The target was a RES domain-containing protein from Arcicella.

Target sequence: MDVFRISKFKRARDLSGFGASLKGQRWNRRGTSLLYTASHRSLALLEVLVHIGEYYPEDDYAIITLDIPEHQVTILDSSILPKDWAKIFDAGVLASFTDHWLKKEQSIAFEVPSAIVPQETNYLINPLHPDFQDVKIKNIEKFTFDERFFKDVID

Starting binder: QISEEEKKLLKKLVKVIRRMEENNDRADMKEFQKLFQAMMDRGYEDQLDNLYDMYAENDEEYEEYLEEQ

Here is the predicted structure of the unmutated complex.
């Protein structure tokens, strides 16, 4: 199955989830590597836009298509999530819901709801899973943001 | 004042980061998590915060920092 990620072009081939480990993110504790991907290219765009500042970034970006074996996906039961979970930004609060999946090495990917579009899903990829080599880069393309997302730079 | 222990752990961490970025090796990723956790357990978080800040904000500074360690 195809999943999508937008990142800086120089990091497009990096599947280690290293960047997410440095401070932790929504679903991983600080020091735990996860690779964050989205079910759609448009959702991948929304997910990166919330982290980009007010101005058009100077770095080149890429959109990456990954293929994940369909039998290697575990689905989070979202009914167990706390009320207003999408507004929880503190690293580690939601990470408890990934602890068992990570510890047991249950599957390559964990399907979770998007905090931005809760009716859609993101895929957390465990780069330390024994079968991670079955995750393949299908495509890397240069990605150009629409300038209307950003403030103008005035001299 | 950075202790000798903190400097030694930071050097090991940077070495594994450089290998991991080049090869994407599972063993190096495991070593990274181990060293990162060791630094957190000892309260050396200021170095990890600095690493994140450079990684997130300034690729040239980040690359220079890795080379200098």
């Amino acid at each position: 199955m195809d999943v999508f990620r937008i990142s800086k072009f120089k990091r497009a081939r990096d599947l280690s989830g290293f960047g997410a480990s440095l401070k932790g993110q929504r679903w991983n504790r600080r020091g735990t590597s996860l690779l964050y991907t989205a079910s759609h290219r448009s959702l991948a765009l929304l997910e990166v836009l919330v982290h980009i500042g007010e101005y058009y970034p100077e770095d080149d970006y890429a959109i990456i298509t990954l293929d994940i074996p369909e039998h290697q996906v575990t689905i989070l039961d979202s009914s167990i999530l706390p009320k207003d979970w999408a507004k929880i930004f503190d690293a580690g609060v939601l990470a408890s819901f990934t602890d068992h999946w990570l510890k047991k090495e249950q599957s390559i990917a964990f399907e979770v709801p998007s905090a931005i579009v809760p009716q859609e899903t993101n895929y957390l990829i465990n780069p330390l899973h024994p079968d991670f080599q079955d995750v393949k880069i299908k495509n890397i393309e240069k990605f150009t943001f629409d300038e209307r997302f950003f403030k103008d730079v005035i001299d | 004042q950075i202790s000798e222990e903190e400097k030694k752990l930071l050097k090991k961490l940077v070495k594994v980061i450089r290998r991991m970025e080049e090869n994407n090796d599972r063993a190096d990723m495991k070593e990274f998590q181990k060293l990162f956790q060791a630094m957190m357990d000892r309260g050396y978080e200021d170095q990890l915060d600095n690493l994140y800040d450079m990684y997130a904000e300034n690729d040239e500074e980040y690359e220079e920092y890795l080379e200098e360690q």

All structures and changes in binding were computed, not measured.

## Round 1

Binder phenylalanine 36 was changed to tryptophan and leucine 48 to valine. Phe36 had rested against target Leu22, Arg30 and Gly31, while Leu48 had grazed that arginine. Predicted binding was greatly reduced, so the start remained the reference. Trp36 lost target Leu22, and binder Met40 and Tyr55 also lost packing, suggesting that the larger ring fitted poorly, though Val48 may have contributed.

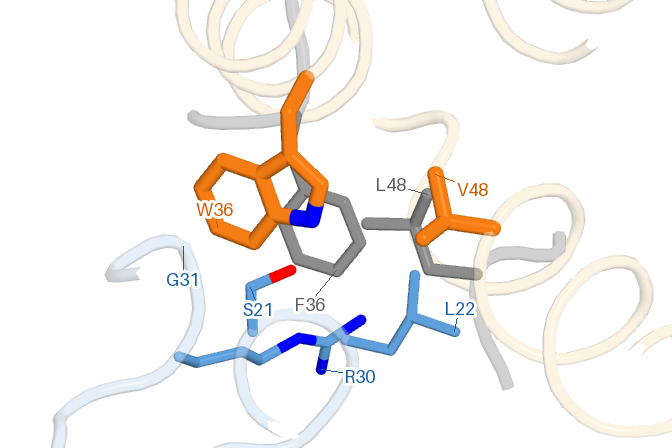
Phenylalanine 36 to tryptophan and leucine 48 to valine (old gray, new orange), with target Ser21, Leu22, Arg30 and Gly31 (blue). Only one of the repeated predictions is pictured each time, with dashes for its possible hydrogen bonds; a bond that most other predictions lack is treated as absent in the text.

## Round 2

The swaps were glutamine 33 to glutamate and tyrosine 55 to phenylalanine. Gln33 had hydrogen-bonded to the backbone of target Ser33; Tyr55 had covered target Arg11, Phe18, Gly19 and Leu22. The pair came out ahead in the prediction and became the reference. These contacts persisted, although position 55 lost a backbone hydrogen bond to target Arg11. That largely nonpolar patch may not need a hydroxyl, but either swap could explain the gain.

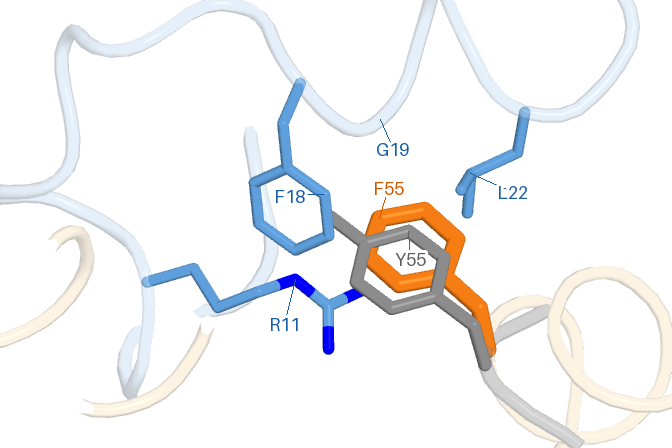
Tyrosine 55 to phenylalanine, with target Arg11, Phe18, Gly19 and Leu22.

## Round 3

Glutamate 45, which skimmed target Arg30, went to asparagine, and leucine 66, without a steady contact, to tyrosine. Predicted affinity decreased. Neither position gained a partner, and binder Asp59 lost its salt bridge to target Lys8. Removing a negative charge near an arginine may have cost some attraction.

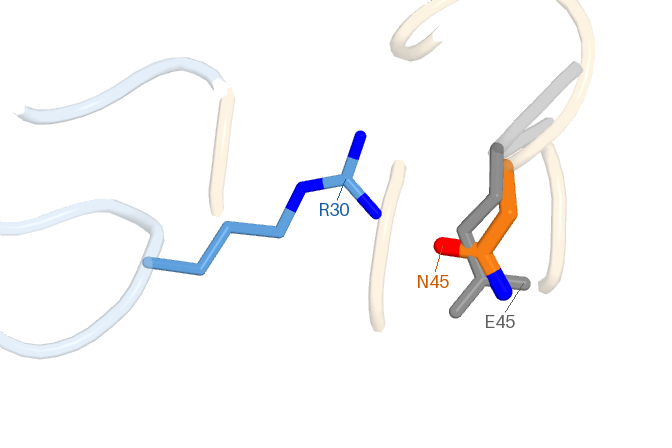
Glutamate 45 to asparagine, beside target Arg30.

## Round 4

Alanine 56 became valine and glutamate 67 became arginine. Ala56 had brushed target Lys8; Glu67 had no lasting partner. The variant came out behind in the prediction. Contacts at both positions stayed the same, leaving the result unexplained.

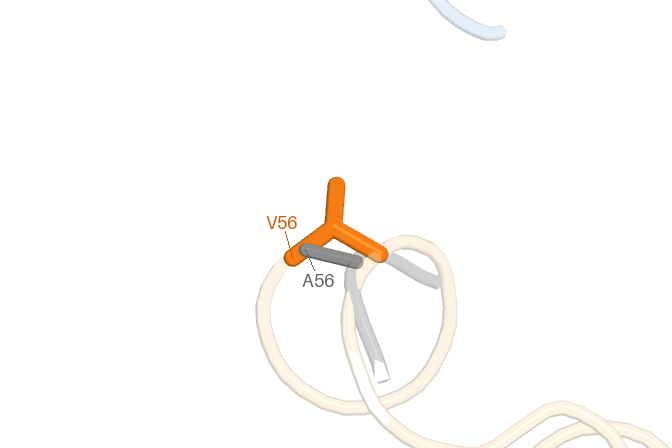
Alanine 56 to valine, with no target residue near enough to draw.

## Round 5

This round changed glutamate 21 to leucine and lysine 30 to arginine. Glu21 had sat near the like-charged target Asp14, and Lys30 had just reached target Leu128. Predicted affinity decreased sharply. Leu21 lay against target Asp14 and Phe18, and the new arginine made only glancing contacts. Binder Arg26 and Asp59 lost salt bridges. Shielding an aspartate from water with leucine might have outweighed the relief of repulsion.

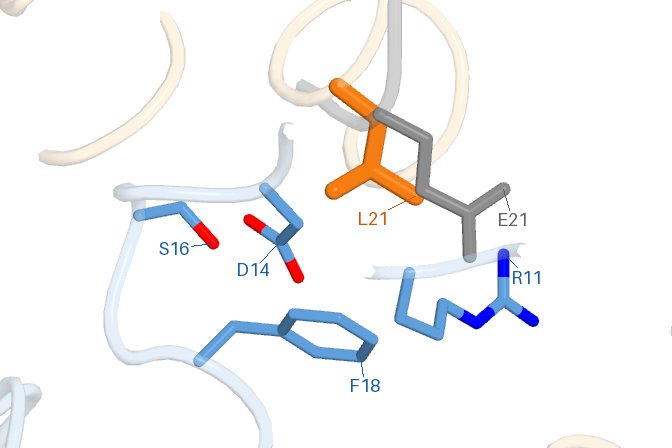
Glutamate 21 to leucine, with target Arg11, Asp14, Ser16 and Phe18.

## Round 6

Arginine 26 was swapped to tyrosine and lysine 30 to proline. Arg26 had formed a salt bridge with target Glu105 and contacted target Leu128 and Pro130; Lys30 had grazed the same leucine. The swaps were predicted to impair binding severely. The binder shifted, with Tyr26 now meeting target Leu15, Ser16 and Phe132. Proline lacks a backbone hydrogen-bond donor and may have distorted the second helix.

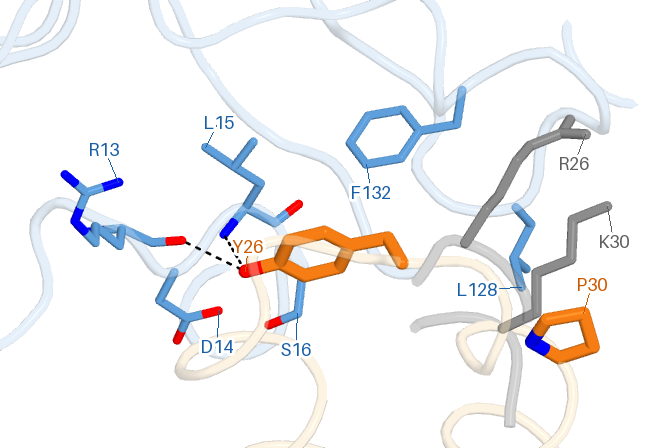
Arginine 26 to tyrosine and lysine 30 to proline, with the old binder overlaid on the new pose near target Leu15, Ser16, Leu128 and Phe132.

## Round 7

Phenylalanine 32 went to glycine and tyrosine 52 to glutamate. Phe32 had leaned on target Phe18, and Tyr52 on target Leu22 and Lys23. The design came out far behind in the prediction. Glu52 kept those neighbors and added a salt bridge to the lysine, but Gly32 made no stable contact. Lost aromatic packing and glycine's weak helix preference probably outweighed the new charge pair.

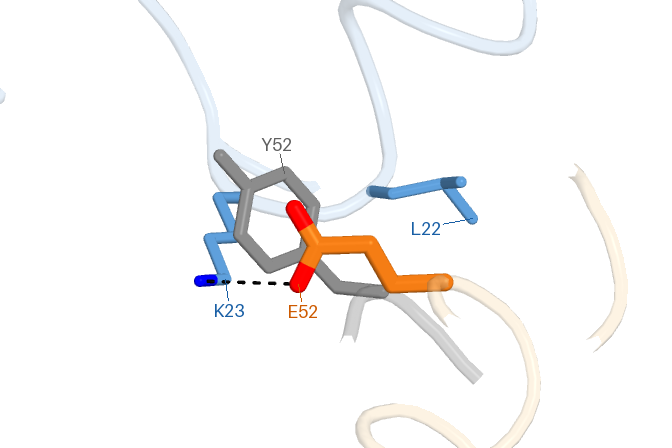
Tyrosine 52 to glutamate, with target Leu22 and Lys23.

## Round 8

The swaps were isoleucine 17 to tryptophan and phenylalanine 55 to valine. Both old residues had touched target Phe18, with Phe55 also spanning target Arg11, Gly19 and Leu22. Predicted binding was much reduced. Trp17 kept its packing and hydrogen-bonded to target Asp14, whereas Val55 had no steady partner, probably being too short to replace the ring.

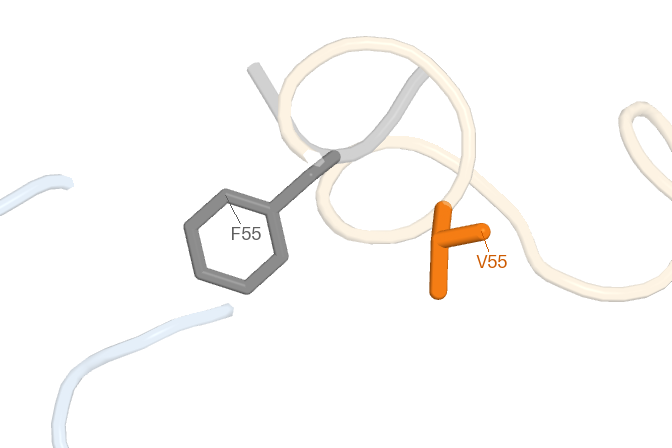
Phenylalanine 55 to valine, with the old binder overlaid on the new pose and no target residue within drawing range.

## Round 9

Leucine 48, at the edge of target Arg30, became phenylalanine, and phenylalanine 55, on the patch around target Phe18, became alanine. Predicted affinity decreased steeply. Phe48 reached target Leu22, but Ala55 lost the patch. Extra bulk nearby apparently could not make up for the missing ring.

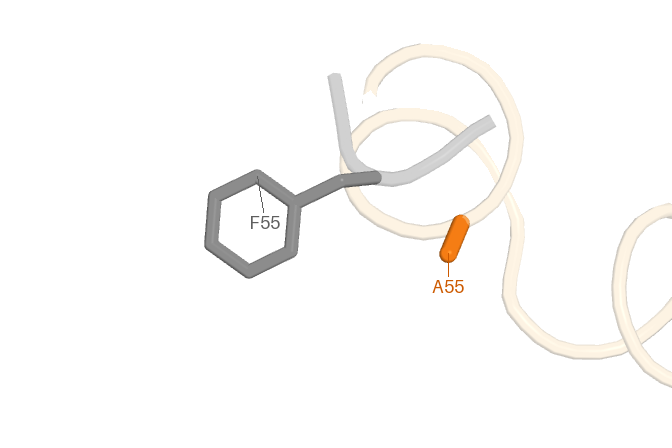
Phenylalanine 55 to alanine, with the old binder overlaid on the new pose and no target residue close enough to show.

## Round 10

Leucine 48 was changed to tryptophan and glutamate 57 to aspartate. Leu48 had brushed target Arg30, and the backbone of loop residue Glu57 had hydrogen-bonded to target Lys8. This pair came out far behind in the prediction. The binder could not be placed reliably, so contacts offered no explanation.

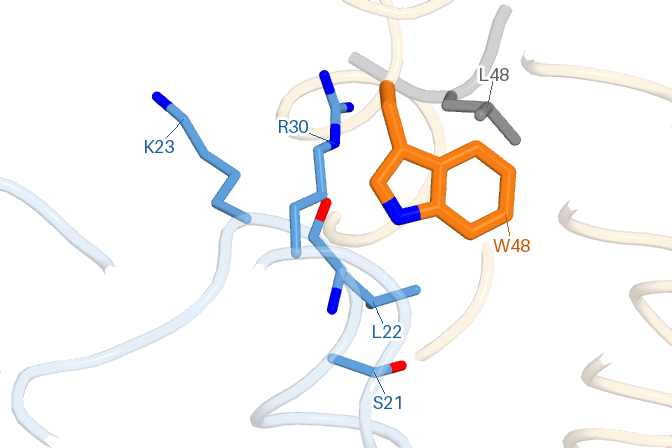
Leucine 48 to tryptophan, superimposed on the reference pose beside target Ser21, Leu22, Lys23 and Arg30.

## Round 11

Phenylalanine 55 went to leucine and glutamate 57 to proline. The ring had covered the patch around target Phe18, and the Glu57 backbone had bonded to target Lys8. Predicted binding was strongly reduced. Leu55 retained only target Phe18, and Pro57 made no lasting contact. Poorer coverage, a constrained loop or both could have been responsible.

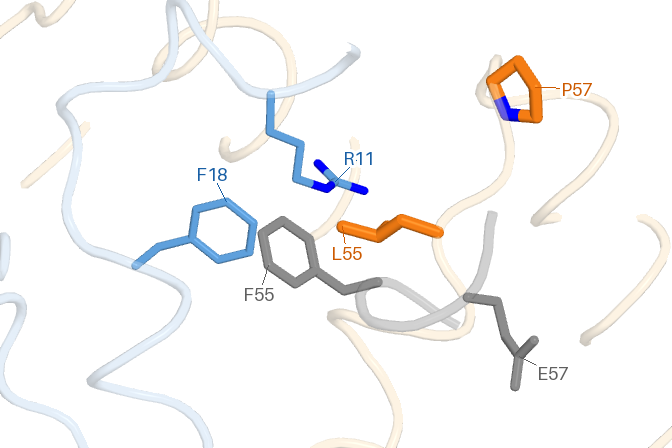
Phenylalanine 55 to leucine and glutamate 57 to proline, with the old binder overlaid on the new pose near target Arg11 and Phe18.

## Round 12

Methionine 29 became glycine and alanine 56 became isoleucine. Met29 had nestled among target Ser16, Pro127 and Leu128; Ala56 had skimmed target Lys8. The swaps were predicted to impair binding. Gly29 only grazed target Leu128. Ile56 settled on target Phe18 and Leu22 while binder Phe55 lost most of its packing, suggesting that these neighbors competed for one surface.

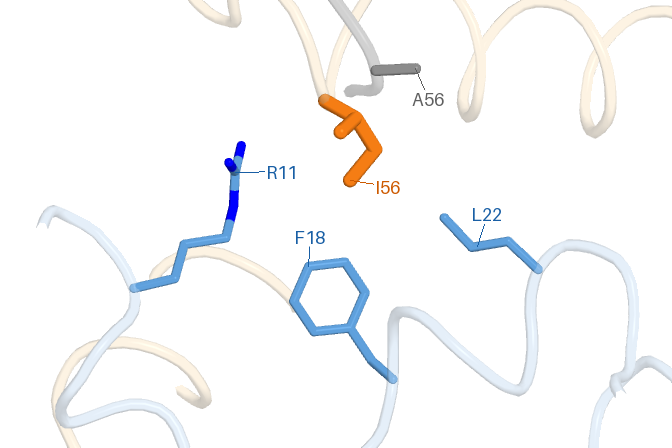
Alanine 56 to isoleucine, with the old binder overlaid on the new pose near target Arg11, Phe18 and Leu22.

## Round 13

Methionine 29 was swapped to isoleucine and lysine 30 to arginine. Met29 had contacted target Ser16, Pro127 and Leu128, the last of which Lys30 had just reached. Predicted affinity increased, and this design became the reference. Ile29 kept the methionine's partners and binder Arg30 packed against target Leu128, although binder Arg26 lost its salt bridge and its hydrogen bond to the target backbone. Snugger packing may have compensated. Neither swap was tested alone, and the same arginine had been part of the loss in round 5.

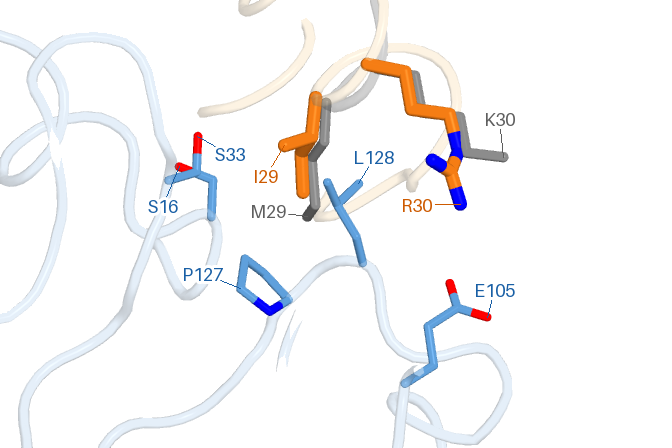
Methionine 29 to isoleucine and lysine 30 to arginine, with target Ser16, Ser33, Glu105, Pro127 and Leu128.

## Round 14

Phenylalanine 32 and asparagine 58 were each changed to histidine. Phe32 had rested on target Phe18, and Asn58 had hydrogen-bonded to target Glu58. Predicted binding was greatly reduced. His32 still met the target ring, but His58 lost the hydrogen bond, and the binder moved, costing its Phe36 and Met40 some packing. Either a more polar ring or the loosened loop could have unsettled the fit.

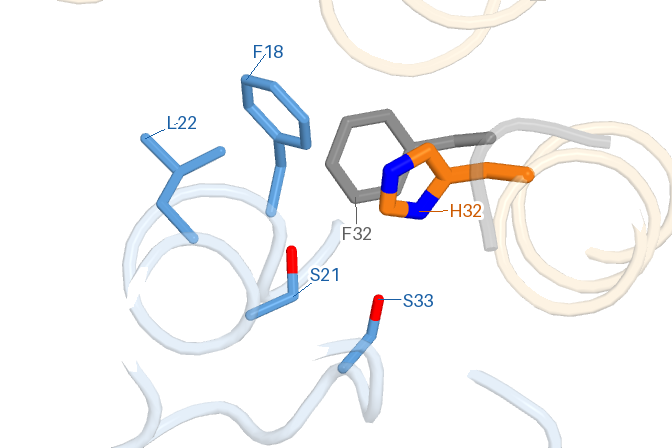
Phenylalanine 32 to histidine, with target Phe18, Ser21, Leu22 and Ser33.

## Round 15

Glutamate 6, without a steady contact, went to aspartate, and methionine 20, lying against target Ser16 and Phe18, to isoleucine. The variant came out far behind in the prediction. Asp6 gained no partner, and Ile20 only brushed the target. The branched side chain probably lacked methionine's reach, though aspartate may also have weakened the first helix.

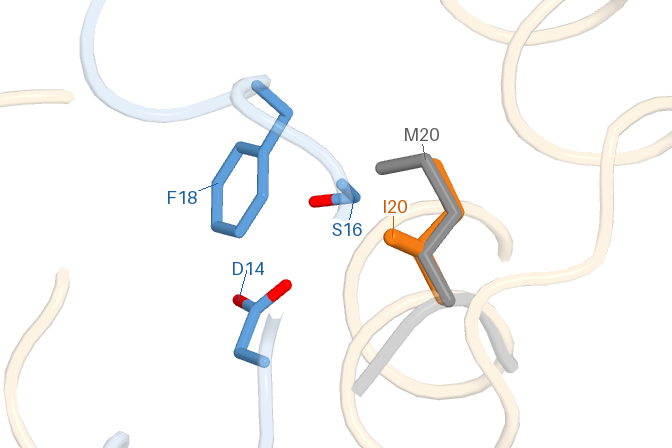
Methionine 20 to isoleucine, with target Asp14, Ser16 and Phe18.

## Round 16

The swaps were isoleucine 29 to aspartate and phenylalanine 55 to leucine. Ile29 had sat among target Ser16, Pro127 and Leu128, and Phe55 on the patch around target Phe18. Predicted affinity decreased sharply. No dependable pose emerged, so a penalty for placing charge on a largely nonpolar surface while removing the ring remained conjecture.

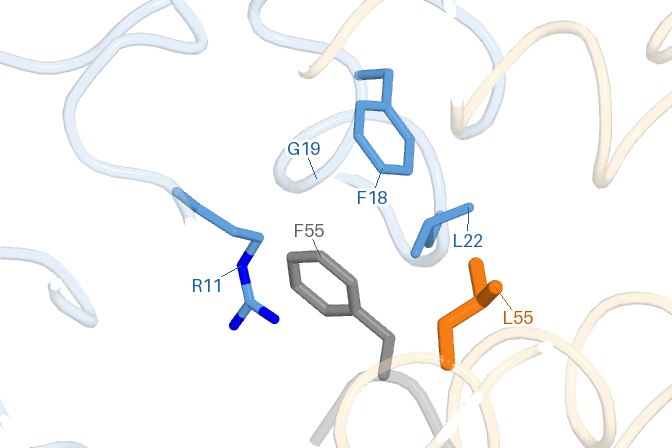
Phenylalanine 55 to leucine, superimposed on the reference pose beside target Arg11, Phe18, Gly19 and Leu22.

## Final design and target preferences

The best design came from round 13 and finished far ahead of the start in the prediction. It carried glutamine 33 to glutamate, tyrosine 55 to phenylalanine, methionine 29 to isoleucine and lysine 30 to arginine.

Final binder: QISEEEKKLLKKLVKVIRRMEENNDRADIREFEKLFQAMMDRGYEDQLDNLYDMFAENDEEYEEYLEEQ

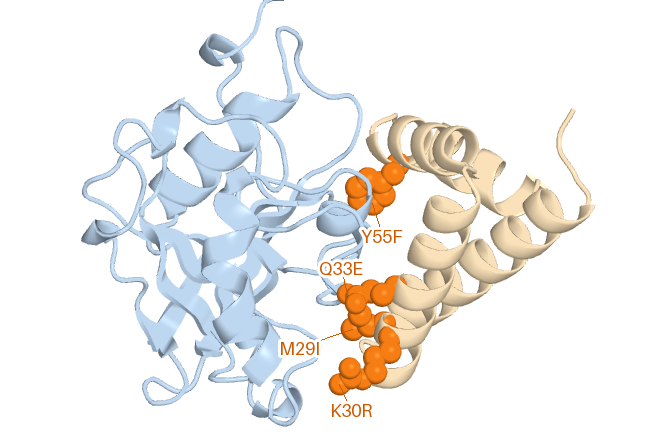
The final complex, with the target pale blue, the binder pale orange and side chains that differ from the start as orange spheres.

The predictions favored broad nonpolar coverage of target Phe18 and Leu22, supplied by binder Ile17, Met20, Leu51 and the rings of Phe32, Phe36, Tyr52 and Phe55. The case for a ring was strongest at position 55: every variant with leucine, valine or alanine there fell far behind, though each carried a second swap.

Around target Pro127 and Leu128, they favored hydrophobic Ile29 flanked by the binder's long Arg26 and Arg30. Polar contacts completed the modelled interface: binder Glu33 hydrogen-bonded to target Ser33, binder Asp49 paired with target Lys23 and Arg30, and binder Asp59 with target Lys8 and Arg11.

Within the limits of paired swaps, the predictions argued against glycine or proline at contact positions, tryptophan at binder positions 36 or 48, larger side chains at 56, and trading established aromatic packing for a new contact elsewhere.